Reading a nanobody interface, swap by swap

The target is a response regulator receiver protein from Salisediminibacterium, or possibly one domain of it.

Target sequence: MTKRILVADDEQVLQMLIEDTLSDEGYDVTVVENGKRAKDMILDDSHRFDLVIVDYMMPELTGMEVIIAVKQTLSSPPPFLMLTARSLDSDASAYLDEGADGFMSKPFKPSDLVEKVADLL

Starting nanobody: QVQLVESGGGSVQPGGSLRLSCVVSGYTFSIFAVGWFRQVPGKGLEWVSGIYIEDDYTYYADSVKGRFTISQDNAKNTVYLQMNSLKPEDTAMYYCAALIVDYDEDKTSSYWGKGTQVTVSS

Modelled complex:
Amino acid sequence: MTKRILVADDEQVLQMLIEDTLSDEGYDVTVVENGKRAKDMILDDSHRFDLVIVDYMMPELTGMEVIIAVKQTLSSPPPFLMLTARSLDSDASAYLDEGADGFMSKPFKPSDLVEKVADLL
Amino acid sequence: QVQLVESGGGSVQPGGSLRLSCVVSGYTFSIFAVGWFRQVPGKGLEWVSGIYIEDDYTYYADSVKGRFTISQDNAKNTVYLQMNSLKPEDTAMYYCAALIVDYDEDKTSSYWGKGTQVTVSS
């Protein structure tokens, strides 16, 4: 079964790089440009994602706000990978407390992204 | 101020080769990736190729795979696009863009050059 990944990030160049990296690995990738679209896509019963990758800072809803809204609504939410440029020491605990299942600092290596995604699937 | 300067464009016959350069300067944060894009007048912007700076991982649009090669020289802050087996369809204005991480704002932004023209015709 092909795994389906939602990527939420408002930076177009980064969107394209992540999509190309994960599609080359055989994943079915959907990209949205802000947190509201991400939330709406995740909560739509006609969509089923095996992993959601969210940027921390996005228009409309932040990545953290998306995770909170989804987990308050769904009994079985997909796992979330948070992308962030912020310090891991002070921020890792907050992401995990809010329900992020993993996090990755930017900039990241494509090989590290592929490995982290595989671990969370 | 982040600046990107493309060079190496020009006119060439079909089957010929060109090498584009993109020099990136003026940044205070990490360059995440550099990409090449192109635009034919009257059409939208098309992604061509990209490179992750940290590990040299390279990407190509299907239309250029096997003909174009992206590479970098970190000592010169320069990214190259080697274009071989050029076709009339490759005629376009070519832009480089750098994806830069702003750690203070937890934001990733792209910065663009002004472009260099590539013309492939008999």

The site spans a mostly helical stretch from Glu11 to Asp24, a loop around Arg86, and the segment from Lys106 to Pro110. Numbering runs sequentially along each chain, not by an antibody scheme. Every structure and outcome here is a computed prediction, not a laboratory measurement. Each mutant is made from, and compared with, the best design so far, called the template. Swaps always refer to the binder.

What does D106W+S109I do to predicted affinity? It raises it greatly, and this mutant becomes the template. In CDR3, Asp106 hydrogen-bonds to target Thr84 and Ala85 but sits near the like charge of target Asp55. Trp106 rests against target Arg86 instead, while binder position 109 only grazes target Glu11 before and after. Relief of repulsion may help, but the two swaps arrive together and neither can claim the gain.

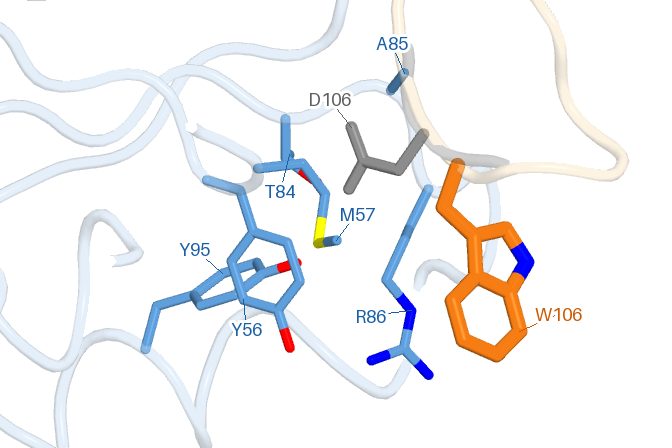
D106W near target Thr84, Ala85 and Arg86, with the old side chain gray, the new one orange and target residues blue. Each close-up shows one of several predicted models, with close polar atoms joined by dashes; a bond that most other predictions lack is treated as absent in the text.

In the model, does T108E+S110F tighten or loosen the complex? It loosens it severely. In the template's CDR3, Thr108 hydrogen-bonds to target Lys106, and Ser110 to target Glu11. The mutant cannot be placed reliably, so it is only a guess that added charge and bulk crowd this polar patch.

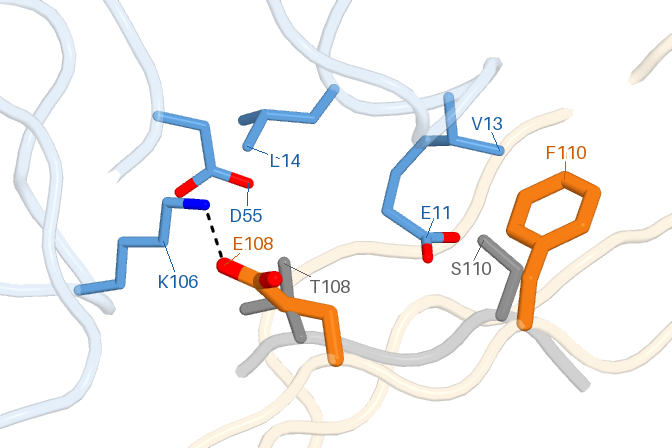
T108E+S110F beside target Glu11, Val13 and Lys106.

Would S110Q bind more weakly than the template, or more strongly? More strongly, the prediction says, and the swap is kept. Binder Ser110 hydrogen-bonds to target Glu11. The longer glutamine lies against target Glu11 and Val13 and bonds to Gln12 and the backbone of Gln12 and Val13. Its amide seems well suited to reaching the start of the helix.

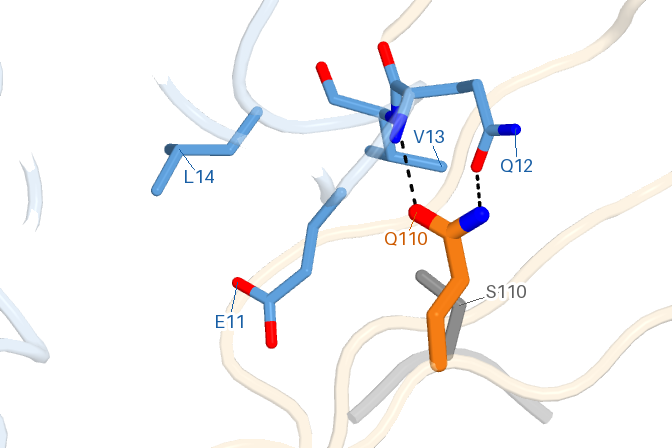
S110Q with target Glu11, Gln12 and Val13.

Suppose we swap in Y57V+L99I. Is that an upgrade for binding? Yes, a predicted upgrade, and both swaps join the template. In CDR2, valine touches target Pro110 just as tyrosine does. In CDR3, Ile99 keeps leucine's contacts with target Glu11 and Leu14 and adds Val13, which binder Gln110 lets go. The branched shapes may fit better, though their separate effects are unknown.

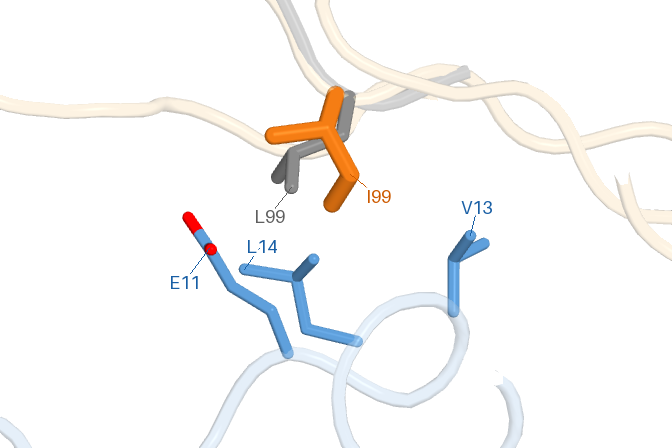
L99I against target Glu11, Val13 and Leu14.

What does the reversal W106D do to affinity? It leaves the computed affinity about where it is, so Trp106 stays. Either side chain rests on target Arg86 here. Tryptophan therefore looks dispensable in this template, which cautions against crediting it with the first gain.

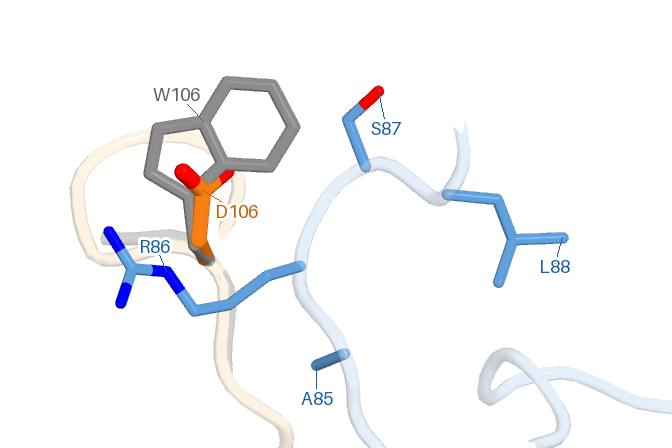
W106D beside target Ala85, Arg86 and Ser87.

Does V34M tighten or loosen the complex? Neither; the modelled complex is about as tight, and Val34 remains. This CDR1 residue only skims target Val13, and methionine adds just a glancing touch on target Leu17, apparently too little to matter.

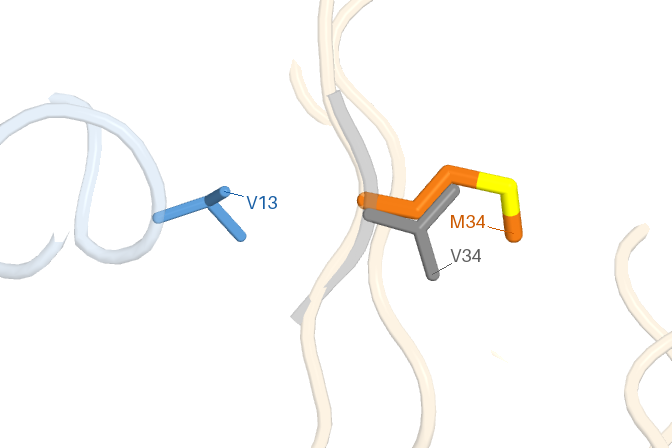
V34M near target Val13.

Would D55E+T108R bind more weakly or more strongly? Much more weakly, by prediction. In CDR2, Glu55 keeps aspartate's contacts with target Lys109 and Pro110. Binder Arg108, however, gives up threonine's hydrogen bonds to target Glu11 and Lys106 and finds no lasting partner. That loss is the likelier cause, though it is not tested alone.

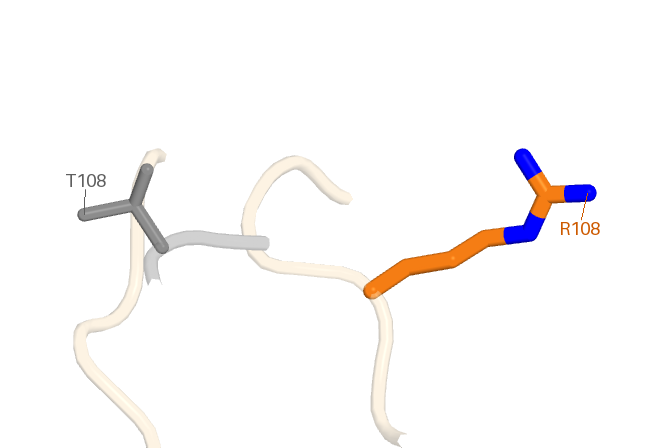
T108R, with the old binder laid onto the new pose and no target residue close enough to draw.

Would Y52I+V57L be an upgrade? No, it is a large predicted downgrade. In CDR2, Tyr52 nestles against target Leu17, Phe108 and Pro110 while hydrogen-bonding to Thr21 and the Leu17 backbone. Isoleucine loses both bonds and the Phe108 contact. Binder Leu57 still meets target Pro110, so suspicion falls mainly on the missing tyrosine.

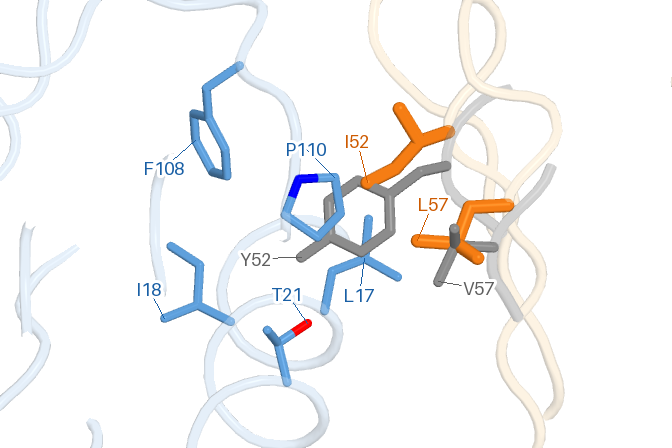
Y52I+V57L among target Leu17, Thr21, Phe108 and Pro110.

How does G50L+Y59R affect predicted affinity? It reduces it sharply. In CDR2, Gly50 hardly reaches target Leu17, whereas leucine presses on Met16 and Leu17. Binder Arg59 trades tyrosine's contacts with target Leu17 and Thr21 for salt bridges to Asp20 and Asp24. Those look attractive, but the binder's framework residues Phe37 and Trp47 lose some of their helix contacts, suggesting that bulk at position 50 disturbs the fit.

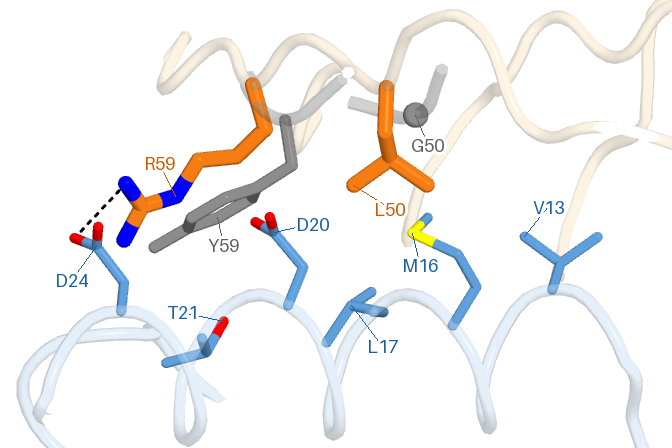
G50L+Y59R along target Met16, Leu17, Asp20 and Asp24.

Does W106D+Q110S tighten or loosen the modelled complex? Neither, to any clear degree, so the template stands. Binder Asp106 regains its bonds to target Thr84 and Ala85, along with the nearby like charge, and binder Ser110 bonds to target Glu11 in place of Gln12 and Val13. Since glutamine helped earlier, this tie is not readily explained by the contacts; a swap's value may depend on its surroundings.

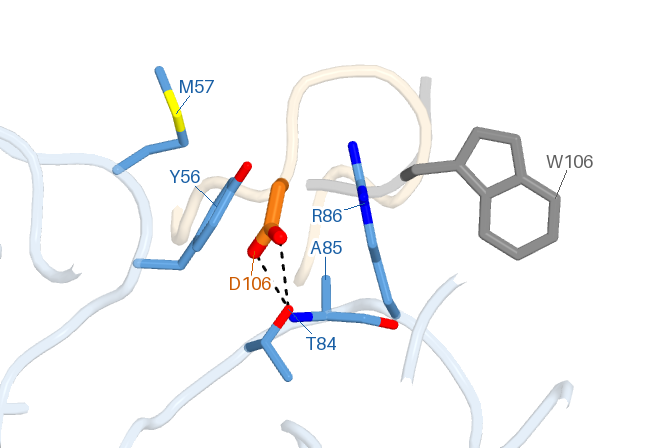
W106D near target Tyr56, Met57, Thr84 and Ala85, with the old binder laid onto the new pose.

Would Y59S make a weaker or a stronger binder? Probably neither; the predictions are roughly equal, and Tyr59 is retained. The tyrosine lies across target Leu17, Asp20, Thr21 and Asp24. Serine reaches only Asp20, forming a hydrogen bond as binder Trp47 loses its own. A broad contact is evidently not always a necessary one.

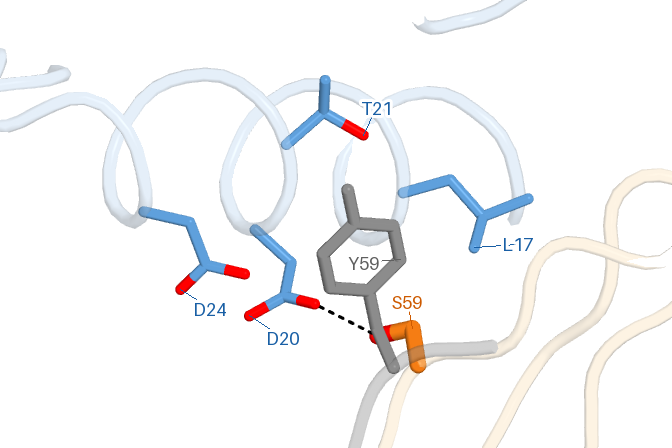
Y59S facing target Leu17, Asp20, Thr21 and Asp24.

Suppose F32Y goes in. Is binding upgraded? No, the model calls it a downgrade. In CDR1, Phe32 sits among target Leu14, Lys106, Pro107 and Phe108. Tyrosine gains a hydrogen bond to the Phe108 backbone, but both it and binder Thr108 lose hold of target Lys106. Accommodating the hydroxyl seems to cost more than the new bond returns.

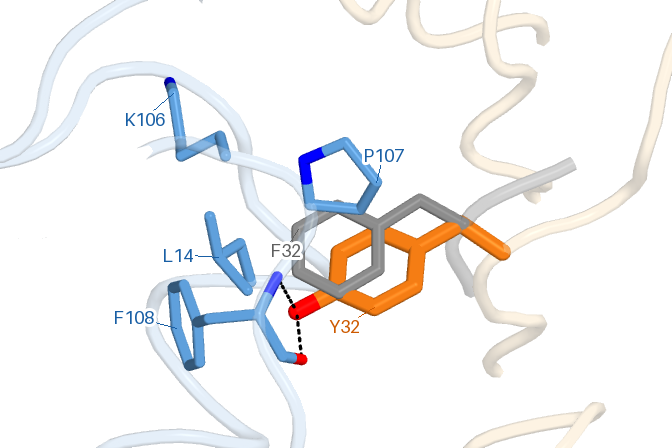
F32Y among target Leu14, Lys106, Pro107 and Phe108.

What does Y52R+Y59F do to affinity? It greatly lowers the predicted affinity. Both template tyrosines lie against target Leu17 and reach Thr21, but the mutant has no dependable placement from which to read new contacts. Because position 59 tolerates serine, a charged arginine in the largely nonpolar setting of position 52 is the more plausible problem.

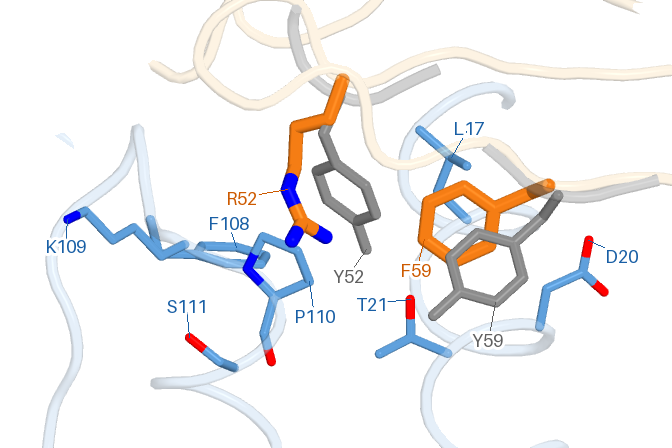
Y52R+Y59F laid onto the earlier design's pose, near target Leu17, Asp20, Thr21 and Pro110.

Does Y52T+Q110M tighten or loosen the computed complex? It loosens it. Of tyrosine's partners, binder Thr52 keeps only target Pro110. Binder Met110 lies along target Glu11, Gln12 and Val13 without glutamine's hydrogen bonds. Both positions lose polar contacts, so either could contribute.

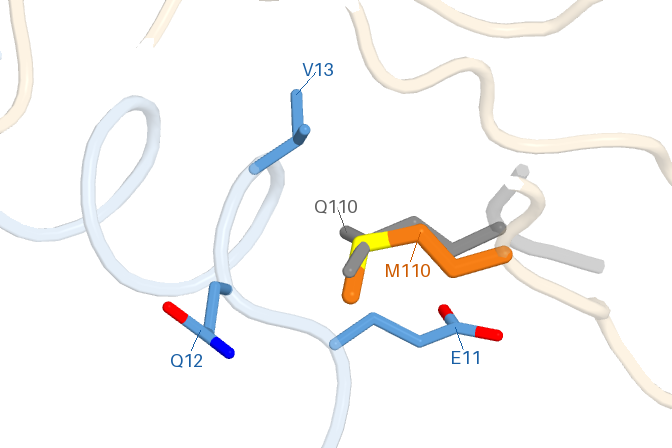
Q110M beside target Glu11, Gln12 and Val13.

Would G50V bind more weakly than the template, or more strongly? It is expected to bind far more weakly. Valine makes fuller contact with target Leu17, but binder Phe37 loses target Met16, and binder Trp47 loses target Leu17 and its hydrogen bond to Asp20. This swap stands alone, and it supports the idea that glycine leaves room for the helix to settle against the framework.

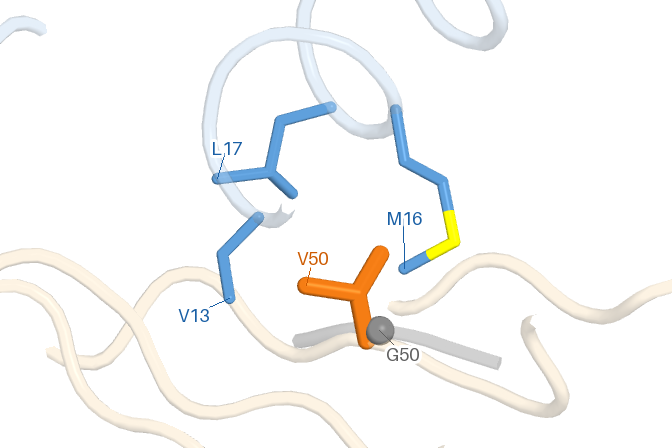
G50V against target Val13, Met16 and Leu17.

Is I51R+Y52L an upgrade for binding? No, it is a steep downgrade in the model. Position 51 in CDR2 merely brushes target Leu17 with either side chain. Binder Leu52 keeps target Leu17 and Pro110 but loses Phe108 and tyrosine's hydrogen bonds. As with isoleucine, nonpolar contact alone appears insufficient, although Arg51 may do harm of its own.

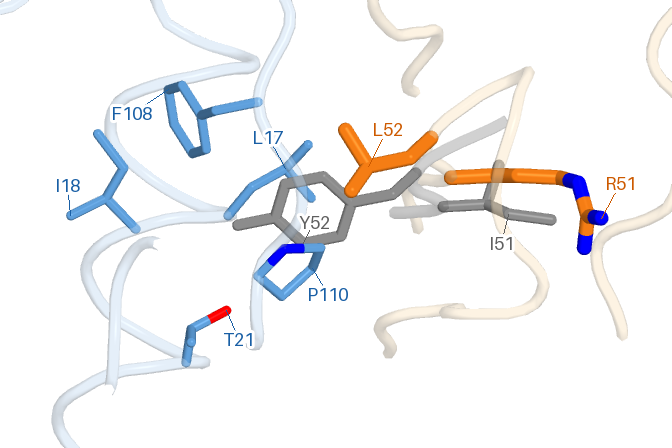
I51R+Y52L near target Leu17, Thr21, Phe108 and Pro110.

The best design overall is the template carrying Y57V+L99I+D106W+S109I+S110Q. It is predicted to bind far better than the starting nanobody, and its interface is modelled with confidence.

Final sequence: QVQLVESGGGSVQPGGSLRLSCVVSGYTFSIFAVGWFRQVPGKGLEWVSGIYIEDDVTYYADSVKGRFTISQDNAKNTVYLQMNSLKPEDTAMYYCAAIIVDYDEWKTIQYWGKGTQVTVSS

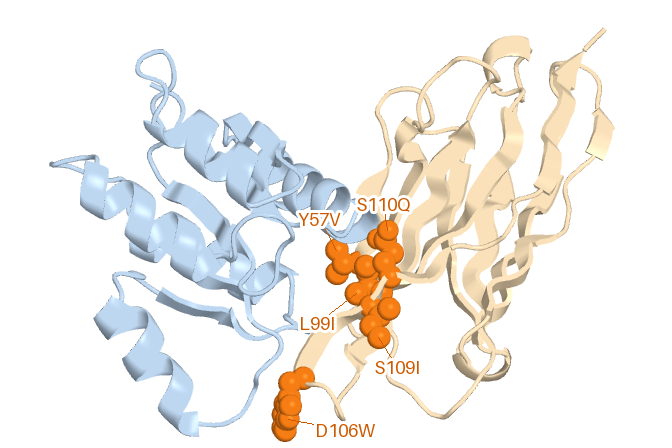
The final complex, with the target pale blue, the binder pale orange and the side chains that differ from the start as orange spheres.

What does this target want from a binder? The predictions favor aromatic side chains over its nonpolar patch: binder Phe32 against target Leu14, Pro107 and Phe108, and framework Phe37 and Trp47 along the helix, with Gly50 leaving them room. They favor tyrosine at binder position 52, which supplies both a ring and hydrogen bonds. Every mutant lacking it fares worse, though each carries a second swap.

Around target Glu11, Gln12 and Lys106, the predictions favor neutral hydrogen-bonding residues, namely binder Thr108 and Gln110, although Ser110 does as well when paired with Asp106. The branched nonpolar residues Val57 and Ile99 are favored as a pair. Binder positions 34, 59 and 106 each tolerate the single swap tried, and the role of Ile109 remains unresolved. The models argue against bulk at position 50 and a hydroxyl on the ring at 32 and, less directly, against a long charged side chain at 108 or giving up Tyr52.